Student: The target is a Nudix hydrolase domain-containing protein from Chloroflexota, possibly just one domain. Where does the minibinder sit on it?

Target sequence: MDIRVRPTGILIENDRILLVRQYVTATRGWSLPGGKLEAGETIEQCLVREIKEETGLDIQVKELLYVTDRFRGSDIHIVHMSFLVERMGKKPGEFDWNYDDPNPSSSSTKLREIKMVLIDELTAYGFTHVFQQLVKAGFPGRGSYKGDYHAFYGEPPPHERR

Starting binder: SFLDKFTENTVMTEKQFFEYVEKREAALDYVENSDDEDIEEIKEEAKKEWVTAVKAIEKNLPLFKGNNSEEMEKMKKRAKELIEGMKKVIKSQ

Modelled complex:
Amino acid sequence: MDIRVRPTGILIENDRILLVRQYVTATRGWSLPGGKLEAGETIEQCLVREIKEETGLDIQVKELLYVTDRFRGSDIHIVHMSFLVERMGKKPGEFDWNYDDPNPSSSSTKLREIKMVLIDELTAYGFTHVFQQLVKAGFPGRGSYKGDYHAFYGEPPPHERR
Amino acid sequence: SFLDKFTENTVMTEKQFFEYVEKREAALDYVENSDDEDIEEIKEEAKKEWVTAVKAIEKNLPLFKGNNSEEMEKMKKRAKELIEGMKKVIKSQ
């Protein structure tokens, strides 16, 4: 059994949330930026490093918004910890979004794309309606354990015909 | 993304083929060398998806037989090496 901590960042600007996609395969979806906590770093250091690597953005970590967890297969237990993040002051010439585009995107690496997605469109990007409502409500009950990761992301709820 | 446009039945221009090969080469390098936390899941996805990708390259490669330029000959060699590398991943445990 491998237990992993995966900090992620919630960056919200202009009613949009920052998502990242890795398209090494066509089936990789959009997700919150972040990554596995490594030996020798704090959660804050991990999140700053991962977001810089994945998006090129310099951010500061704010408060913990929620914790979820899940199993991946039989061997991996992943604890997701999502933090509010904000861009550190933008310098002249730094990357910035063109918000005349409803969902602006950019290639951050050869195989990664980043996008600022309207909160109202989150369900088109693999997030559940429950997560979308949590974001729209401003994350009431910050810092709480919210149970299974898939309540927020991944497989849609089973379609019930009854 | 660019890669999603191409199936085993898609005829590519030379420019599209060069870009397709380049992106699949980057993906193969990533699968072989990355420390991505999701790498085992990505490998399993690649095993399924790359069957189609190999067929797409194999379908298009003969369509350029009339181009004998040095650039095209290098691309043909790269494409054949890419096919072999992708096949190893497809068949791996």
């Amino acid at each position: 059994m491998d237990i992993r901590v995966r900090p992620t960042g919630i960056l919200i600007e202009n009613d949009r949330i920052l998502l990242v996609r890795q398209y090494v395969t066509a089936t990789r979806g959009w997700s919150l930026p972040g990554g596995k906590l490594e030996a020798g770093e704090t959660i804050e250091q991990c999140l700053v490093r991962e977001i810089k690597e994945e998006t090129g953005l310099d951010i500061q970590v704010k408060e913990l918004l929620y914790v979820t967890d899940r199993f991946r297969g039989s061997d991996i237990h992943i604890v997701h910890m999502s933090f509010l993040v904000e861009r550190m002051g933008k310098k002249p010439g730094e990357f910035d979004w063109n918000y005349d585009d409803p969902n602006p995107s950019s290639s951050s690496t050869k195989l990664r794309e980043i996008k600022m997605v309207l909160i109202d469109e989150l369900t088109a990007y693999g997030f559940t309606h429950v997560f979308q409502q949590l974001v729209k409500a401003g994350f009431p009950g910050r810092g709480s354990y919210k149970g299974d990761y898939h309540a927020f992301y991944g497989e849609p709820p089973p379609h019930e015909r009854r | 993304s660019f890669l999603d446009k191409f199936t085993e039945n898609t005829v590519m221009t030379e420019k599209q083929f060069f870009e397709y090969v380049e992106k699949r080469e980057a993906a193969l390098d990533y699968v072989e060398n990355s420390d991505d936390e999701d790498i085992e899941e990505i490998k399993e996805e690649a095993k399924k998806e790359w069957v189609t990708a190999v067929k797409a390259i194999e379908k298009n490669l003969p369509l350029f037989k009339g181009n004998n330029s040095e650039e095209m000959e290098k691309m043909k060699k790269r494409a054949k090496e890419l096919i072999e590398g992708m096949k190893k991943v497809i068949k791996s445990q």

Tutor: Mainly against the target loop from Tyr23 to Arg28, beside a positively charged patch that includes Arg4, Arg6 and Arg72. The binder approaches with its first two helices and the acidic loop between them. All structures and outcomes here are computed, not measured.

Student: Does changing the binder's glutamate 41 to arginine leave binding intact?

Tutor: No, it is predicted to impair binding severely. Glu41, in helix 2, forms a salt bridge with target Arg28, and the variant has no reliable pose. Arginine probably turns that attraction into repulsion.

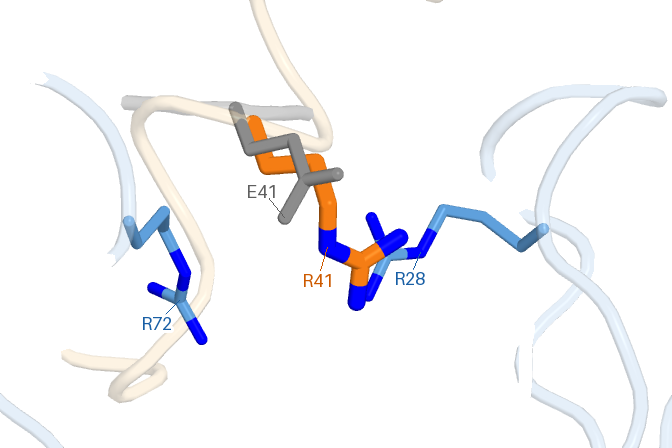
Glutamate 41 (gray) to arginine (orange), overlaid on the earlier pose, with target Arg28 and Arg72 in blue. Each close-up shows one of several predicted models, with close polar atoms joined by dashes; the text follows the consensus of the predictions, so the two can differ.

Student: Does it bind better with glutamate 45 to glycine?

Tutor: No, predicted binding is far worse. Glu45, in helix 2, hydrogen-bonds to target Thr25 and Thr27 and pairs with Arg28. Glycine removes that side chain and may loosen the helix, which could explain why no convincing complex emerges.

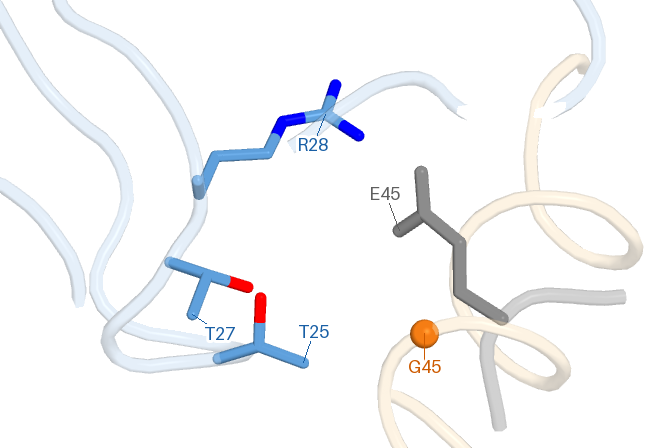
Glutamate 45 to glycine, with target Thr25, Thr27 and Arg28.

Student: Is glutamate 49 to proline likely to gain or lose affinity?

Tutor: A large loss is expected. Glu49, also in helix 2, rests against target Thr25 and Ala26 and hydrogen-bonds to the Ala26 backbone. Proline likely forfeits that bond and may distort the helix; the binder's placement becomes uncertain.

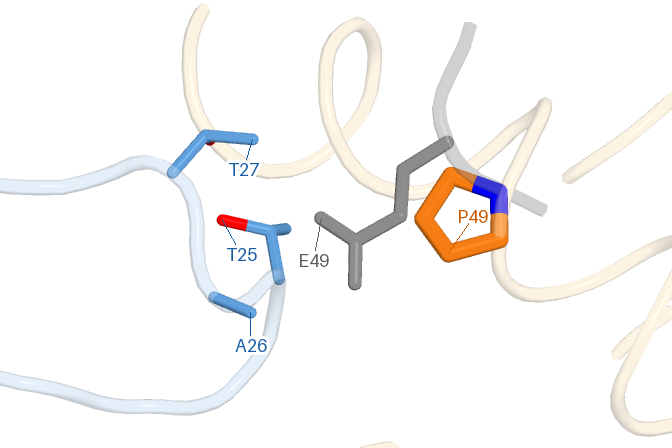
Glutamate 49 to proline, with target Thr25, Ala26 and Thr27.

Student: Does glutamate 37 to phenylalanine improve recognition?

Tutor: No, modelled recognition worsens. Glu37, in the connecting loop, forms a salt bridge with target Arg6 and backbone hydrogen bonds to Arg4 and Arg72. The variant has no dependable pose, perhaps because the ring cannot repay the lost charge pairing.

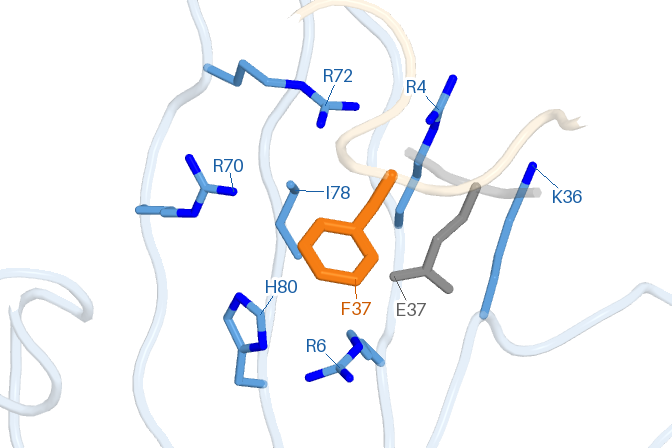
Glutamate 37 to phenylalanine, with target residues including Arg4, Arg6 and Arg72.

Student: Does binding survive alanine 26 to glutamate plus glutamate 37 to glycine?

Tutor: No, it is predicted to suffer badly. Ala26, in helix 1, lies against target Leu111. Placing a charge there while removing the bridge to target Arg6 could explain the unresolved pose, but the two effects cannot be separated.

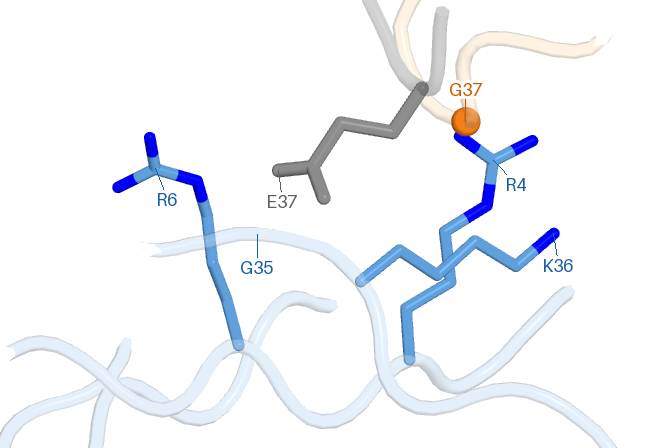
Glutamate 37 to glycine, with target Arg4, Arg6, Gly35 and Lys36.

Student: Is binding better with glutamate 49 to lysine?

Tutor: No, computed binding is far worse, with no clear placement. Lysine suits helices, so the likelier problem is losing glutamate's hydrogen bond to target Ala26, or bringing positive charge toward an arginine-rich site.

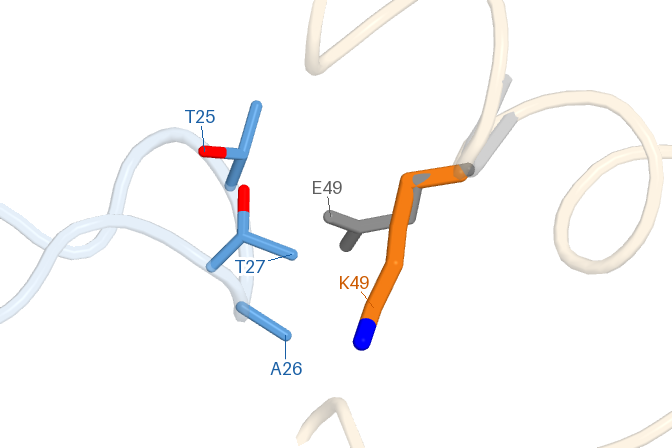
Glutamate 49 to lysine, overlaid on the earlier pose, with target Thr25, Ala26 and Thr27.

Student: Would glutamate 37 to tryptophan with glutamate 40 to aspartate gain or lose affinity?

Tutor: It is predicted to gain, and becomes the current lead. Trp37 keeps the backbone bond to target Arg4 and, though the salt bridge goes, spreads against Arg6, Lys36, Ile78 and His80. In helix 2, Glu40 had no lasting contact, whereas Asp40 pairs with target Arg4 and touches Ile76. Together these apparently outweigh losses elsewhere, including binder Asp38's bridge to target Arg72.

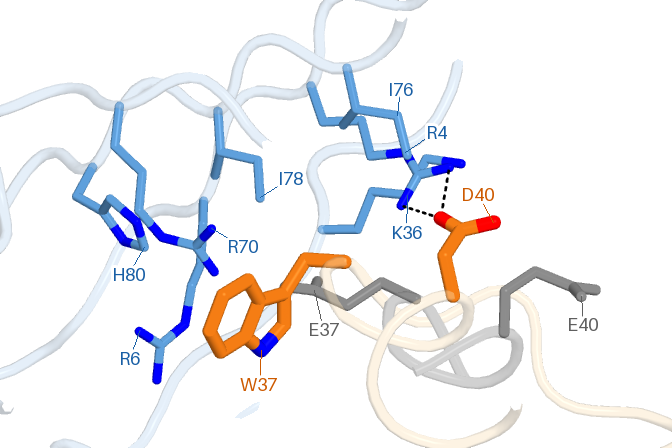
Glutamate 37 to tryptophan and glutamate 40 to aspartate, with target residues including Arg4, Arg6, Ile76 and Ile78.

Student: Does recognition improve with aspartate 40 to leucine and glutamate 44 to threonine?

Tutor: No, predicted recognition falls sharply and the pose is uncertain. Leucine cannot pair with target Arg4. Binder Glu44 has no persistent contact, making position 40 the likelier cause, though both substitutions remove negative charge.

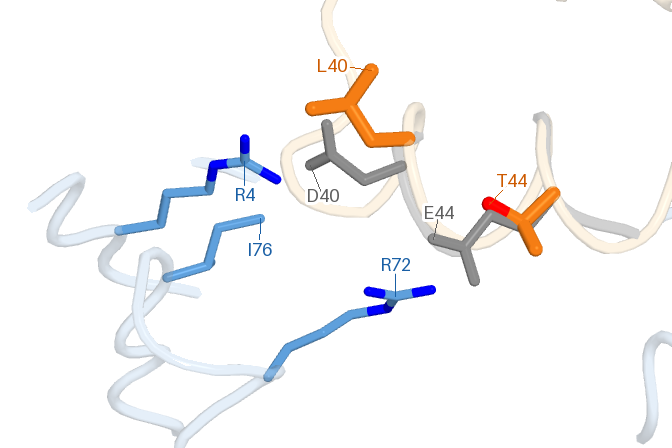
Aspartate 40 to leucine and glutamate 44 to threonine, overlaid on the earlier pose, with target Arg4, Arg72 and Ile76.

Student: Does alanine 27 to glycine leave binding intact?

Tutor: No, modelled binding is greatly impaired. Ala27, in helix 1, nestles against target Val24. Losing its methyl group probably costs both packing and helix stability, and no trustworthy pose remains.

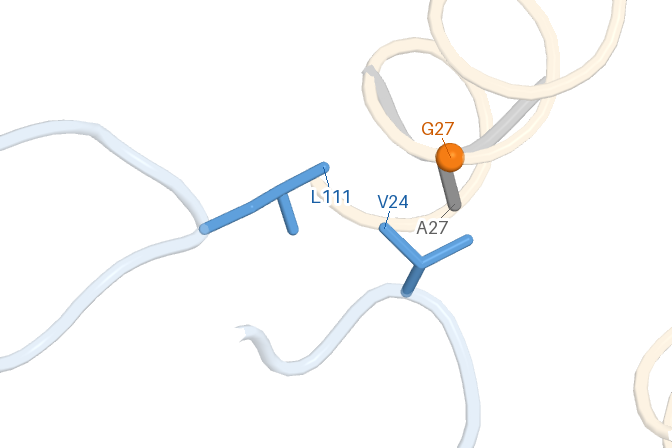
Alanine 27 to glycine, overlaid on the earlier pose, with target Val24 and Leu111.

Student: Does it bind better with tryptophan 37 to leucine?

Tutor: No, the prediction is far worse, without a settled complex. Leucine is probably too small to span target Arg6, Lys36, Ile78 and His80. Phenylalanine also fared poorly, albeit alongside Glu40, so hydrophobicity alone seems insufficient.

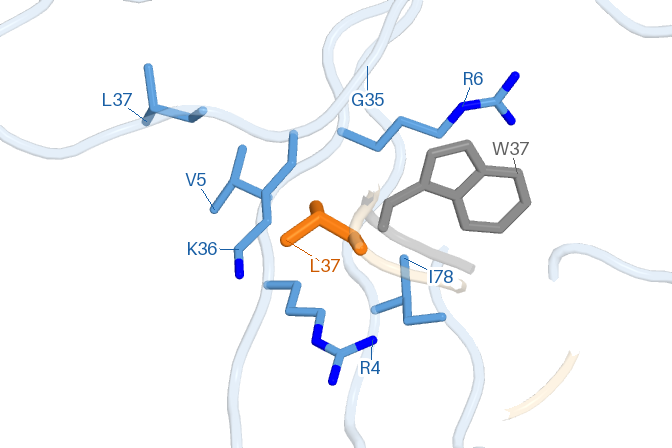
Tryptophan 37 to leucine, overlaid on the earlier pose, with target residues including Arg6, Lys36 and Ile78.

Student: Should affinity rise or fall with aspartate 38 to histidine and glutamate 45 to histidine?

Tutor: It is expected to fall steeply. Asp38, in the connecting loop, and Glu45 both form salt bridges with target Arg28. Mostly neutral histidines presumably cannot replace them, and the binder's position becomes unclear.

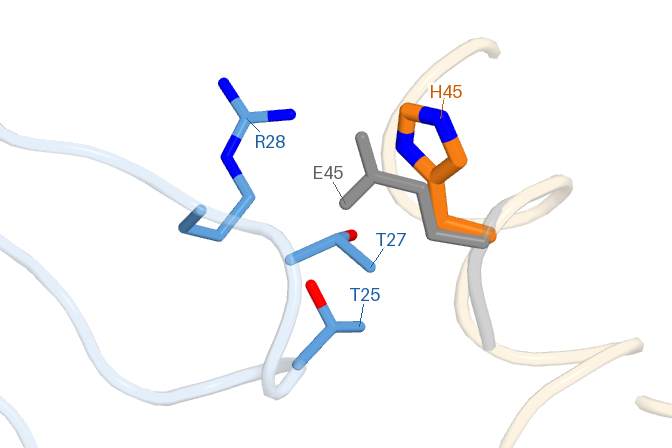
Glutamate 45 to histidine, overlaid on the earlier pose, with target Thr25, Thr27 and Arg28.

Student: Does lysine 23 to phenylalanine improve recognition?

Tutor: Yes, predicted recognition improves, making this the current lead. The binder's Lys23, in helix 1, only grazes target Lys110 and Leu111. Phe23 packs against both and against target Tyr23, while binder Glu41 regains its bridge to target Arg28. An uncharged ring plausibly suits these nonpolar surfaces and avoids repelling Lys110.

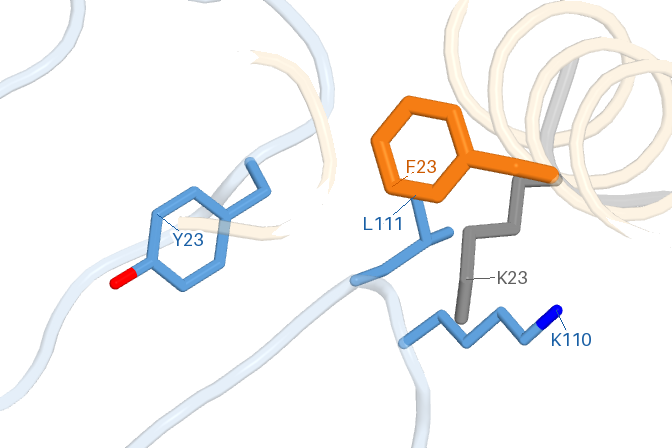
Lysine 23 to phenylalanine, with target Tyr23, Lys110 and Leu111.

Student: Do phenylalanine 2 to isoleucine and glutamate 41 to aspartate leave binding intact?

Tutor: Yes, computed binding is essentially untouched, so the current lead stays. Phe2, in the N-terminal loop, merely brushes target Lys110; Ile2 and neighboring Leu3 meet target Tyr23. Asp41 keeps Glu41's bridges to target Arg70 and Arg72 but loses Arg28. Binder Phe23 also loses target Lys110, and binder Asp40 a bridge to Arg72. Gains and losses may cancel.

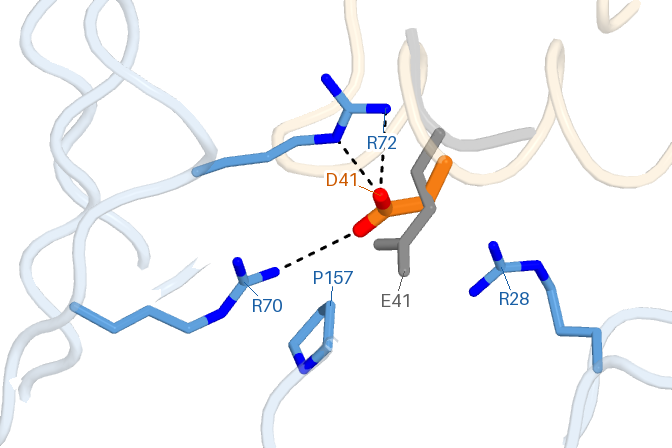
Glutamate 41 to aspartate, with target Arg28, Arg70, Arg72 and Pro157.

Student: Is binding better with glutamate 49 to phenylalanine?

Tutor: No, it is predicted to be far worse, with no credible pose. Like proline and lysine, phenylalanine lacks a side chain that accepts a hydrogen bond from the target's Ala26 backbone, suggesting a shared cause.

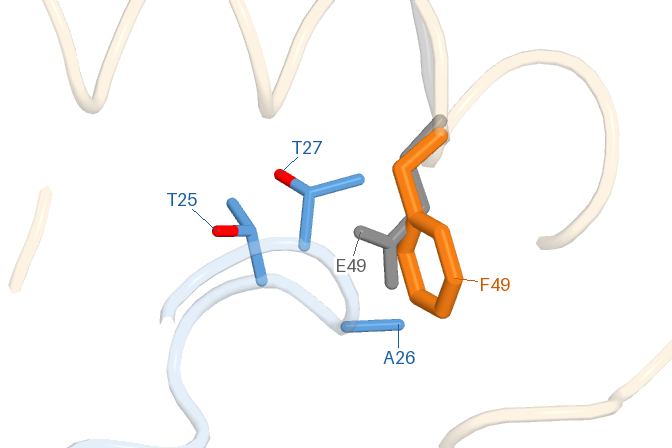
Glutamate 49 to phenylalanine, overlaid on the earlier pose, with target Thr25, Ala26 and Thr27.

Student: Is aspartate 40 to threonine likely to gain or lose affinity?

Tutor: A heavy loss is predicted, and the pose becomes doubtful. In the current lead, Asp40 bridges target Arg4 and Arg72 and touches Ile76. Threonine is similar in size but neutral, which, like the leucine variant, points to charge.

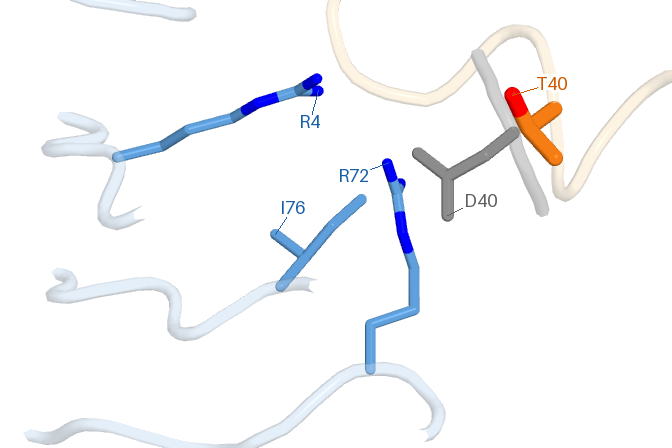
Aspartate 40 to threonine, with target Arg4, Arg72 and Ile76.

Student: Does aspartate 4 to valine improve recognition?

Tutor: Yes, modelled recognition improves, and this becomes the current lead. Asp4, in the N-terminal loop, initially paired with target Arg21 but by now has no stable partner. Val4 settles against target Tyr23, Thr25 and Ala26. Binder Glu45 gains packing against target Thr27, and Glu49 gains hydrogen bonds to it, so valine may help seat the whole target loop.

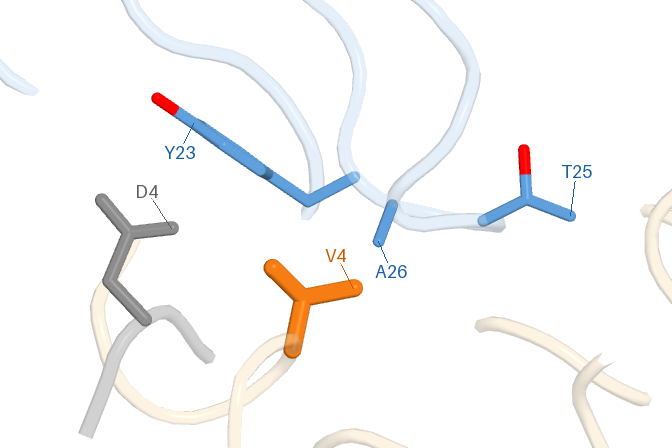
Aspartate 4 to valine, the old binder overlaid on the new pose, with target Tyr23, Thr25 and Ala26.

Student: Do lysine 5 to asparagine and proline 62 to aspartate leave binding intact?

Tutor: No, they are predicted to impair it. Neither position 5, in the N-terminal loop, nor 62, in helix 2, holds a target contact before or after. Binder Val4 loses target Thr25, and binder Asp40 its bridge to target Arg72, but the contacts don't explain why.

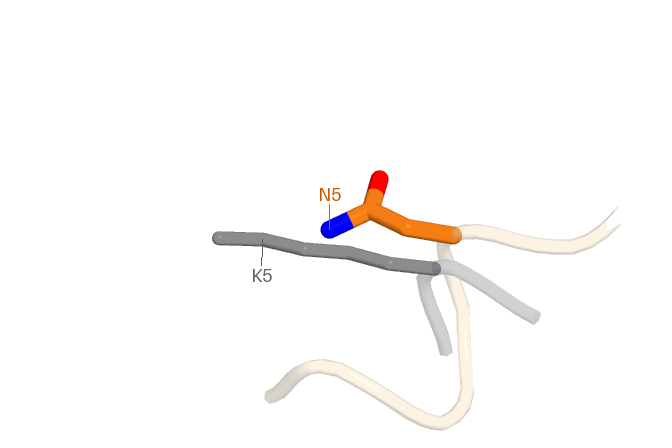
Lysine 5 to asparagine, with no target residue close enough to draw.

Student: Which design is best overall?

Tutor: The one carrying aspartate 4 to valine, lysine 23 to phenylalanine, glutamate 37 to tryptophan and glutamate 40 to aspartate. It has a confidently modelled interface and is predicted to bind far better than the starting binder.

Final sequence: SFLVKFTENTVMTEKQFFEYVEFREAALDYVENSDDWDIDEIKEEAKKEWVTAVKAIEKNLPLFKGNNSEEMEKMKKRAKELIEGMKKVIKSQ

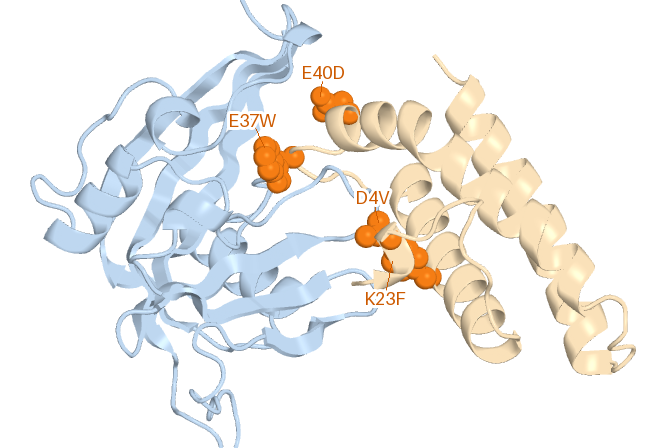
The final complex, with the target pale blue, the binder pale orange and substituted side chains as orange spheres.

Student: What does this target want from a binder?

Tutor: The predictions favor acidic side chains facing its arginines: binder Asp38, Glu41 and Glu45 around target Arg28, Glu41 also reaching Arg70 and Arg72, and Asp40 pairing with Arg4 and Arg72. They also favor binder Glu49 hydrogen-bonding to target Ala26 and Thr27.

For packing, they favor a broad tryptophan at binder position 37, phenylalanine at 23 against target Tyr23 and Leu111, compact valine at 4 on the target loop, and alanine at 27 against target Val24. They disfavor neutralizing or reversing those key acids, glycine or proline at helical contacts, and smaller hydrophobic replacements for Trp37.